# Reshaping a nanobody against a CDGSH iron-sulfur protein

Our target is CDGSH iron-sulfur domain-containing protein 3, mitochondrial-like, from Eumetazoa, or possibly one domain of it. The site lies in its C-terminal half and consists mostly of loops, bordered by strands and a helix.

Target sequence: MTSLLVKAVRQSRAQLPVIRVVRGFCSPLVAAKAPMQVELKADKKYSWCSCGRSKKQPFCDGSHKGSGMSPHRFRLEEEIPEAFLCCCKQTSTPPFCDGTHATEKVQSAEIGKPL

Starting nanobody: EVQVVESGGGLVQPGGSLRLSCAASGFGFTFRGLIIGWYRQAPGNQHERVAIIFGNGYAEYPDSVKGRFTISRDNAKNTGYLQMNSLKSEDTAVYYCATLSIYSGREATRYWGQGTQVTVSS

This is the structural model for those sequences.
């Protein structure tokens, strides 16, 4: 029985080391020091606020315009009754919290300001 | 594609300890950023989260188990653990491990195993 694992080689060499998104052009604002627990529905489109300016955290309200940043758009095939979406805007796995909010750097930051 | 297997449950006396394991596996599964949660359900009750560990190792607990339960992870083995100490009769439940696929690109998939029974009884 031959596994299909053998040929799952990623073509990562084609990726540039520099991401095509804005490189330090604008820094996201820390909107909160803890993630927001939300229920995410299947087959619904969401726009996660990447810039930290939204008044409807964790989701985009259009405030990103002029910041040089765009919201992170996503859709789920399956609901997630208990999701933790980043509000410190420093996660390495947007839009989901990876625990970065708990670091001293974020916890000592000023809400509404870049880190 | 991601499979979750819980183990380590059993019968224990009040005050005792158990260590639950949650093994996650799957072809093409990326392990970066995986969130591991432990949940429990007693008959007639809703699921209660008793521990969550984030990708960077940060963990949280509800007050009902804080100080008694410890979640940990071994990223090399894609395995999570729940150390349960000072067990009480109120901890009797089926315990489920859940992993969220947060790197699927177009999909987010939550996996639950079949659960492992923990019974705390004299």
């Amino acid at each position: 029985m031959t596994s299909l694992l053998v040929k799952a080689v990623r073509q990562s060499r084609a990726q540039l080391p520099v991401i095509r998104v804005v490189r330090g052009f604008c820094s996201p604002l820390v909107a909160a020091k803890a993630p927001m627990q939300v229920e995410l529905k299947a087959d619904k489109k969401y726009s996660w606020c990447s810039c930290g300016r939204s008044k409807k955290q964790p989701f985009c309200d259009g405030s990103h315009k002029g910041s040089g940043m765009s919201p992170h758009r996503f859709r789920l095939e399956e609901e997630i009754p208990e999701a933790f979406l980043c509000c410190c805007k420093q996660t390495s796995t947007p839009p989901f919290c990876d625990g970065t909010h708990a670091t001293e750097k974020v916890q000592s930051a000023e809400i509404g300001k870049p880190l | 594609e991601v499979q979750v297997v819980e183990s380590g449950g059993g019968l224990v006396q009040p005050g005792g300890s158990l260590r639950l394991s949650c093994a996650a596996s799957g072809f093409g599964f990326t392990f970066r950023g995986l969130i591991i949660g432990w949940y429990r359900q007693a008959p007639g009750n809703q699921h209660e989260r008793v521990a969550i560990i984030f990708g960077n190792g940060y963990a949280e607990y509800p007050d009902s188990v804080k100080g008694r339960f410890t979640i940990s992870r071994d990223n090399a083995k894609n395995t999570g653990y729940l150390q349960m100490n000072s067990l009480k009769s109120e901890d009797t439940a089926v315990y489920y491990c859940a992993t969220l696929s947060i790197y699927s690109g177009r999909e987010a998939t939550r996996y639950w195993g079949q659960g492992t029974q923990v019974t705390v009884s004299s």

Numbering runs sequentially along each chain, not by an antibody scheme. Every structure here is computed, and every effect comes from comparing predicted interfaces, not from measurement.

At the outset, the binder's CDR2 covers target Phe84 and the stretch from Cys97 to Ala102. CDR3 rests on target Ile80 and Phe96, while framework Tyr39 and Arg49 hold target Glu82. Each mutant carries substitutions in the template, the best binder so far.

## CDR3 and its neighbouring loops

Do leucine in place of Ile102 and serine in place of Glu107 make the binder less effective? No, it is predicted to be about equally effective. Leucine keeps the contact with target Phe96, and serine removes a negative charge beside target Glu77, with no net benefit. The template stays.

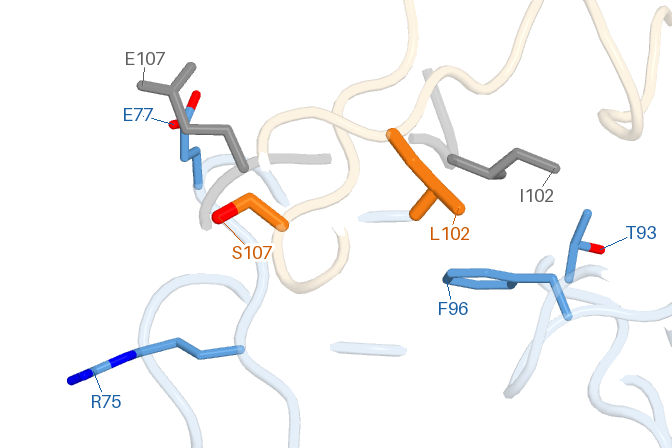
Ser107 and Leu102 near target Arg75, Glu77 and Phe96, with old side chains gray, new ones orange and target residues blue. The close-ups each come from a single predicted structure, whose polar contacts are dashed; only those that persist from model to model count as bonds in the text.

Does binding survive serine in place of Phe29, alanine in place of Gly33, tyrosine in place of Arg106 and aspartate in place of Glu107 intact? No, predicted binding is impaired. Of the old residues, only Glu107 rests against the target, and with no reliable pose for the mutant, the cause is unclear.

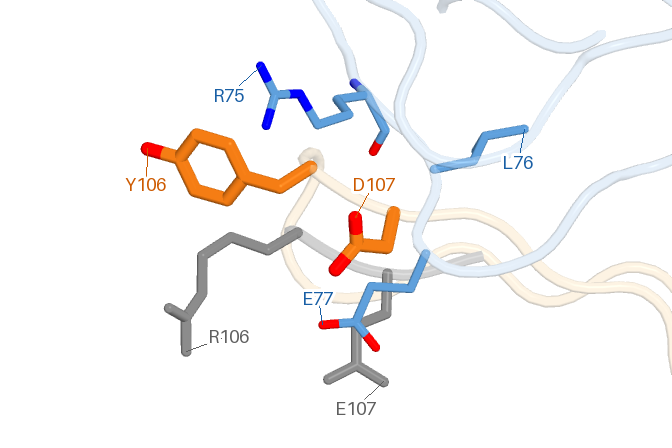
Asp107 and Tyr106 with target Arg75, Leu76 and Glu77.

How does affinity change with glutamine in place of Gly33, asparagine in place of Tyr58, valine in place of Leu100 and phenylalanine in place of Ile102? Predicted affinity falls sharply, and the mutant cannot be placed with confidence. Disturbed packing is plausible: Tyr58 lies on target His101 and Ala102, Leu100 on target Ile80, and Ile102 on target Phe96.

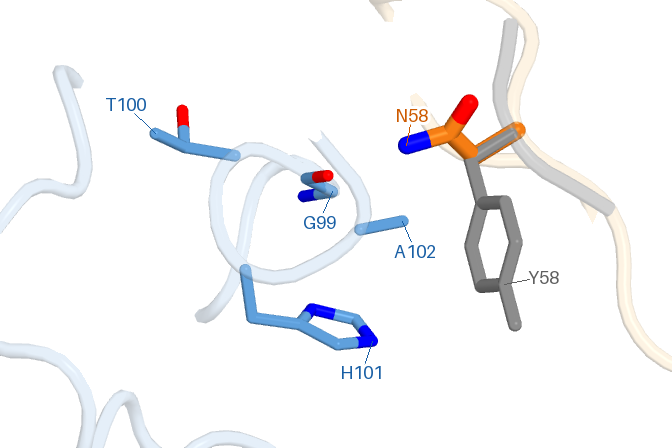
Asn58, laid onto the earlier pose, with target His101 and Ala102.

Do alanine in place of Gly55, proline in place of Gly105, aspartate in place of Arg106 and arginine in place of Thr109 make the binder less effective? No, it is predicted to be more effective, and becomes the template. Ala55 settles against target Asp98 and Arg109 forms a salt bridge with target Glu78, where their predecessors only brush past. Pro105 and Asp106 touch lightly. Added packing and charge pairing may both help, though neither is tested alone.

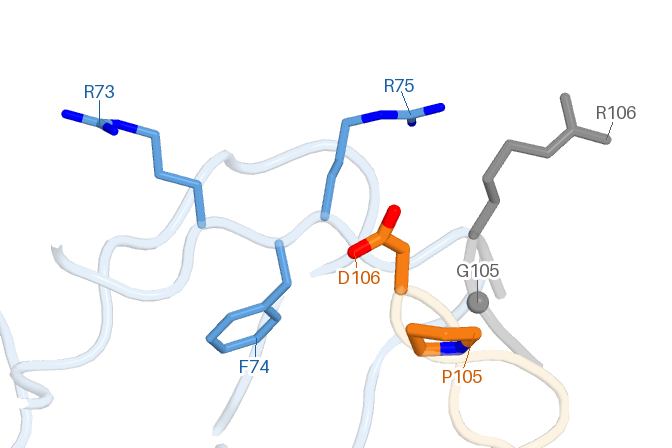
Pro105 and Asp106 with target Arg73, Phe74 and Arg75.

## Around target Gly99, Phe84 and Ile80

Do asparagine in place of Ile52, tyrosine in place of Asn56 and arginine in place of Glu107 leave binding intact? No, predicted binding suffers badly, and no dependable pose emerges. In the template, Ile52 meets target Phe84, and Asn56 hydrogen-bonds to the backbone of target Asp98 and Gly99. A polar group may suit the first spot poorly, and a bulky ring the second.

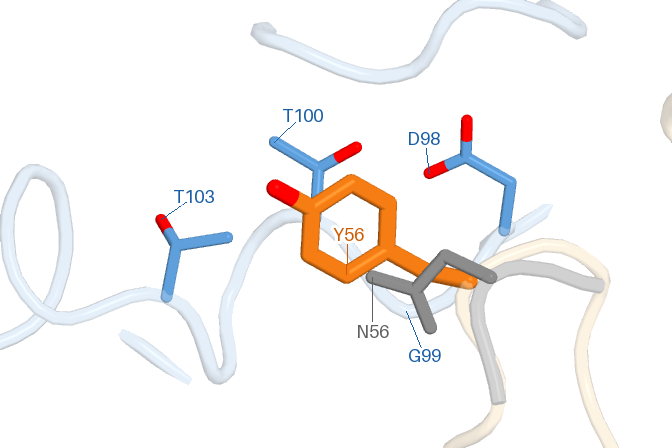
Tyr56 with target Asp98, Gly99 and Thr100.

What happens with valine in place of Ile52, aspartate in place of Asn56, alanine in place of Asp106 and leucine in place of Ala108? Predicted affinity drops steeply, again without a trustworthy pose. Valine offers target Phe84 less surface, while aspartate lacks asparagine's side-chain hydrogen-bond donor and could repel target Asp98. Both explanations are conjecture.

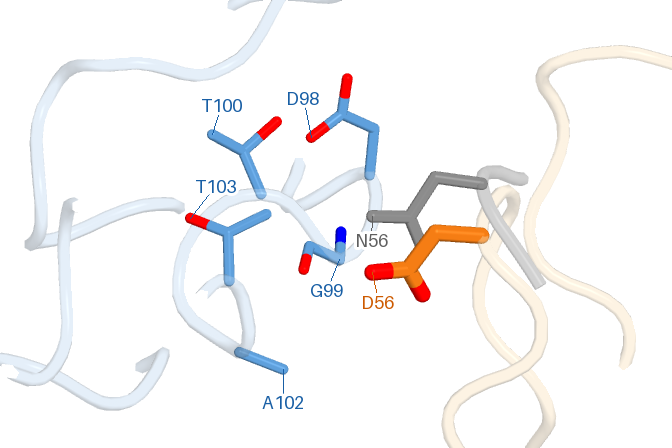
Asp56 with target Asp98, Gly99 and Thr100.

Is the binder less effective with threonine in place of Ile35 and leucine in place of both Ser101 and Arg110? No, it is predicted to be more effective, and we have a new template. The contacts do not explain why. Thr35 gives up packing against target Phe84, Leu101 has no steady partner, Leu110 only skims target Ile80 and Pro81, and Arg109 loses its bridge to target Glu78.

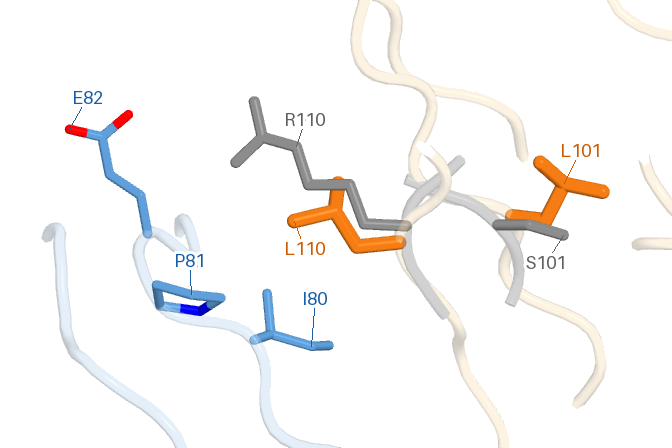
Leu110 and Leu101 with target Ile80, Pro81 and Glu82.

## The aromatic face of CDR2

Do leucine in place of Phe54, histidine in place of Asn56 and tryptophan in place of Tyr58 preserve binding? No, modelled binding is far weaker. Position 54 loses target Phe84, and position 56 its hydrogen bond to target Gly99. New hydrogen bonds to target Thr100 and His101 apparently cannot compensate.

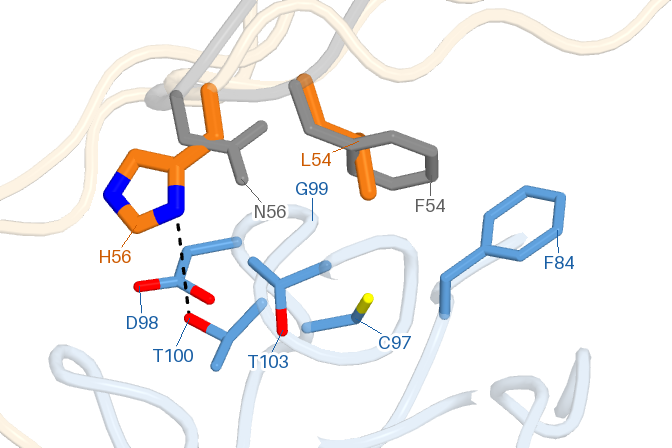
Leu54 and His56 with target Phe84 and Cys97 through Thr100.

Where does affinity go with phenylalanine in place of Tyr58, valine in place of Ile102 and glutamate in place of Arg109? It is predicted to fall a long way. Phe58 keeps tyrosine's partners, but Val102 no longer reaches target Thr93. Arg109, by now paired with target Glu77, gives way to a residue with no steady contact, perhaps because the acidic patch repels it.

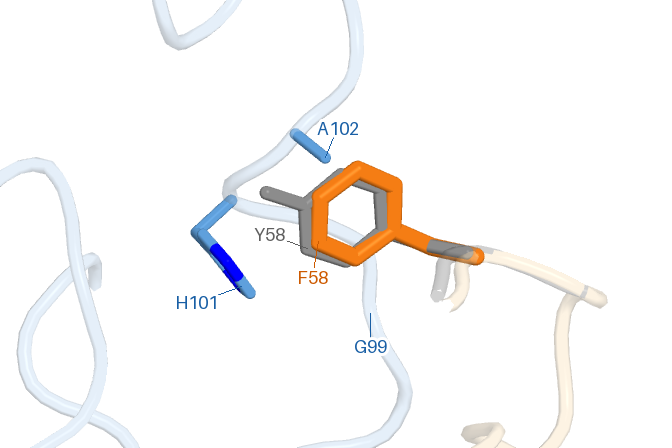
Phe58 with target Gly99, His101 and Ala102.

Do methionine in place of Phe54, leucine in place of Tyr58, tyrosine in place of Asp106 and tryptophan in place of Ala108 make the binder less effective? Yes, much less, by prediction. Met54 keeps the ring's partners, but Leu58 loses target His101. Trp108 gains hydrophobic contacts, yet the pose shifts, possibly to accommodate it, and the links from Tyr39 to target Glu82 and from Arg109 to target Glu77 break.

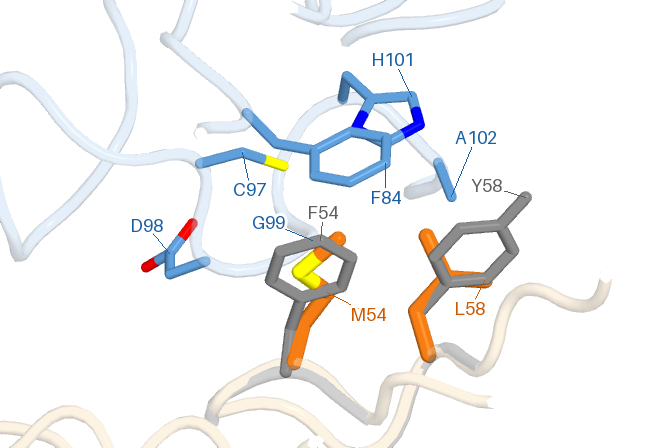
Met54 and Leu58 with target Phe84, Gly99 and His101, the old binder laid onto the new pose.

Does binding stay intact with methionine in place of Thr35, asparagine in place of Phe54 and phenylalanine in place of Ile102? No, predicted binding is severely impaired. The binder docks differently: Asn54 moves to target Thr93 and Pro94, while Phe102 takes over target Phe84 and Cys97. This suggests that Phe54 helps anchor the original arrangement.

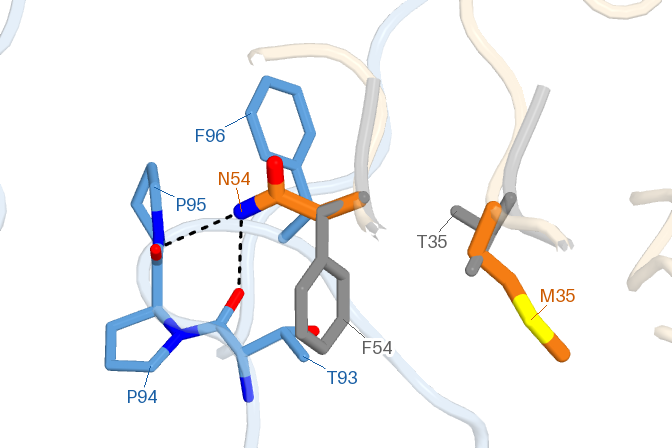
Asn54 and Met35 with target Thr93 through Phe96, the old binder laid onto the new pose.

What follows from leucine in place of Ile52, glutamine in place of Phe54 and methionine in place of Ala108? Predicted affinity plunges, and the pose is uncertain. Two binder residues that cover target Phe84 change together, and a longer side chain may crowd target Phe96, so the blame cannot be divided.

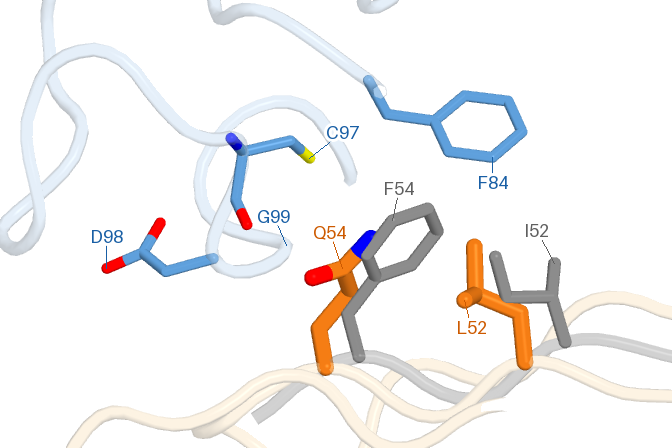
Gln54 and Leu52 with target Phe84 and Cys97 through Gly99.

Is the binder less effective with histidine in place of Phe54, arginine in place of Asn56 and isoleucine in place of Pro105? Yes, it is predicted to be. His54 and Ile105 keep the old partners, but Arg56 loses both packing and a hydrogen bond to target Gly99. That loss, or the more polar ring at 54, may be responsible.

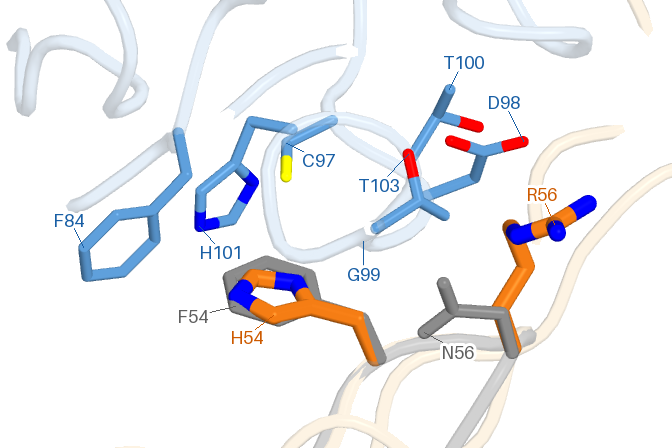
His54 and Arg56 with target Phe84, Asp98 and Gly99, the old binder laid onto the new pose.

Do glutamine in place of Asn56 and leucine in place of Tyr58 leave binding intact? No, computed binding weakens. The longer amide bonds to target Asp98 and Thr100 but misses Gly99, and leucine again lets go of target His101. Exact reach seems to matter here.

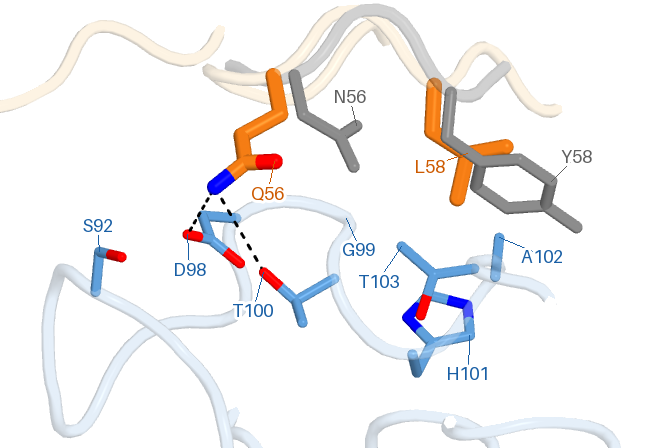
Gln56 and Leu58 with target Asp98 through Ala102.

## CDR1 and the edge of CDR3

How does affinity respond to serine in place of Gly28 and valine in place of Gly33? Predicted affinity rises, and this mutant becomes the template. Neither new residue contacts the target steadily, but binder Leu34 now nestles against target Thr93, Phe96 and Asp98, even as some CDR3 contacts lapse. Replacing flexible glycines may reshape CDR1, although earlier mutants with alanine or glutamine at 33, among other substitutions, fare worse.

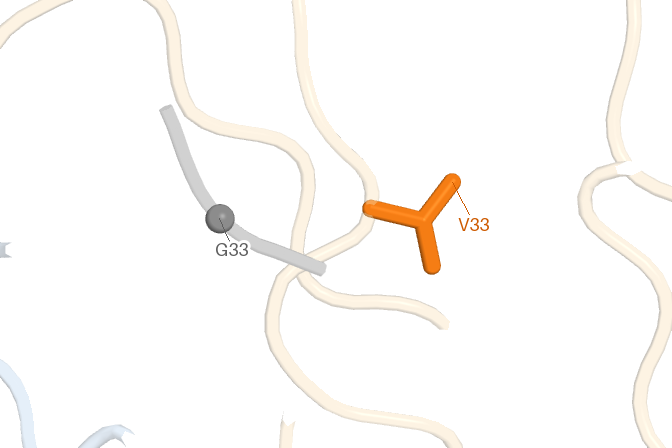
Val33, with the old binder laid onto the new pose and no target residue near enough to draw.

Do arginine in place of Asp106 and methionine in place of Leu110 make the binder less effective? No, it is predicted to be about as effective, so the template stays. Arg106 gives up packing against target Phe74 and a hydrogen bond to the Arg75 backbone. Meanwhile Met110 reaches target Ile80 and Arg109 regains target Glu77, so the changes may cancel.

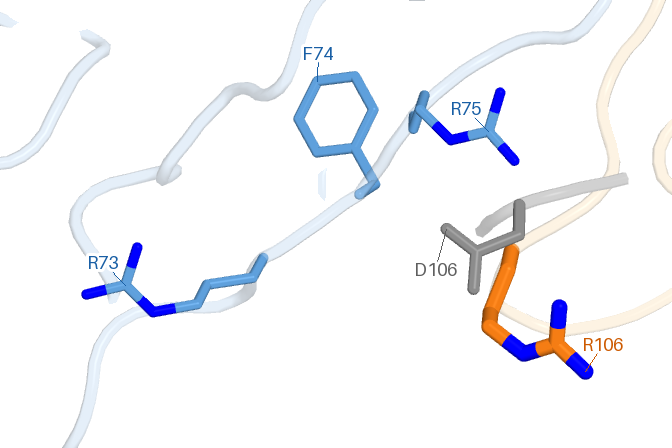
Arg106 with target Arg73, Phe74 and Arg75.

## The whole interface

The best design carries Ser28, Val33, Thr35, Ala55, Leu101, Pro105, Asp106, Arg109 and Leu110. It is predicted to bind far better than the start, with a confidently modelled interface.

Its sequence: EVQVVESGGGLVQPGGSLRLSCAASGFSFTFRVLTIGWYRQAPGNQHERVAIIFANGYAEYPDSVKGRFTISRDNAKNTGYLQMNSLKSEDTAVYYCATLLIYSPDEARLYWGQGTQVTVSS

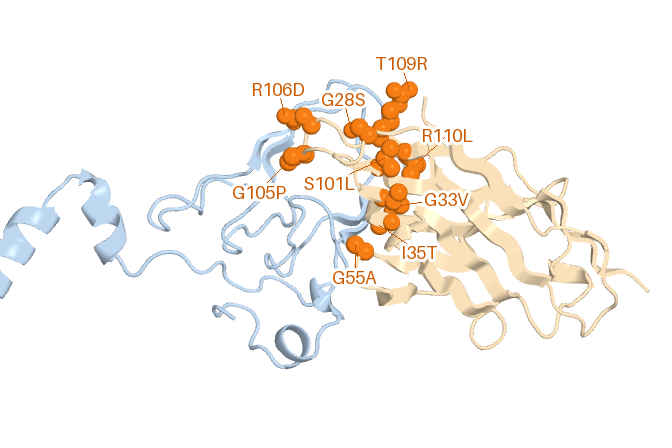
The final complex, target pale blue and binder pale orange, with side chains that differ from the start as orange spheres.

So what does this target want? The predictions favor a conserved CDR2 core: hydrophobic Ile52 and Phe54 on target Phe84, the short amide of Asn56 at the target's Asp98 and Gly99 backbone, and aromatic Tyr58 on target His101 and Ala102. Framework Tyr39 and Arg49 supply polar partners for target Glu82.

Around that core, they favor nonpolar Leu34, Leu100, Ile102 and small Ala108 about target Phe96, Ala55 against target Asp98, and positive Arg109 near target Glu77 and Glu78. Binder positions 106, 107 and 110 appear more tolerant.

They disfavor mutants that replace the CDR2 core, enlarge position 108 or make position 109 acidic. Since the substitutions always come in groups, each of these preferences remains an inference.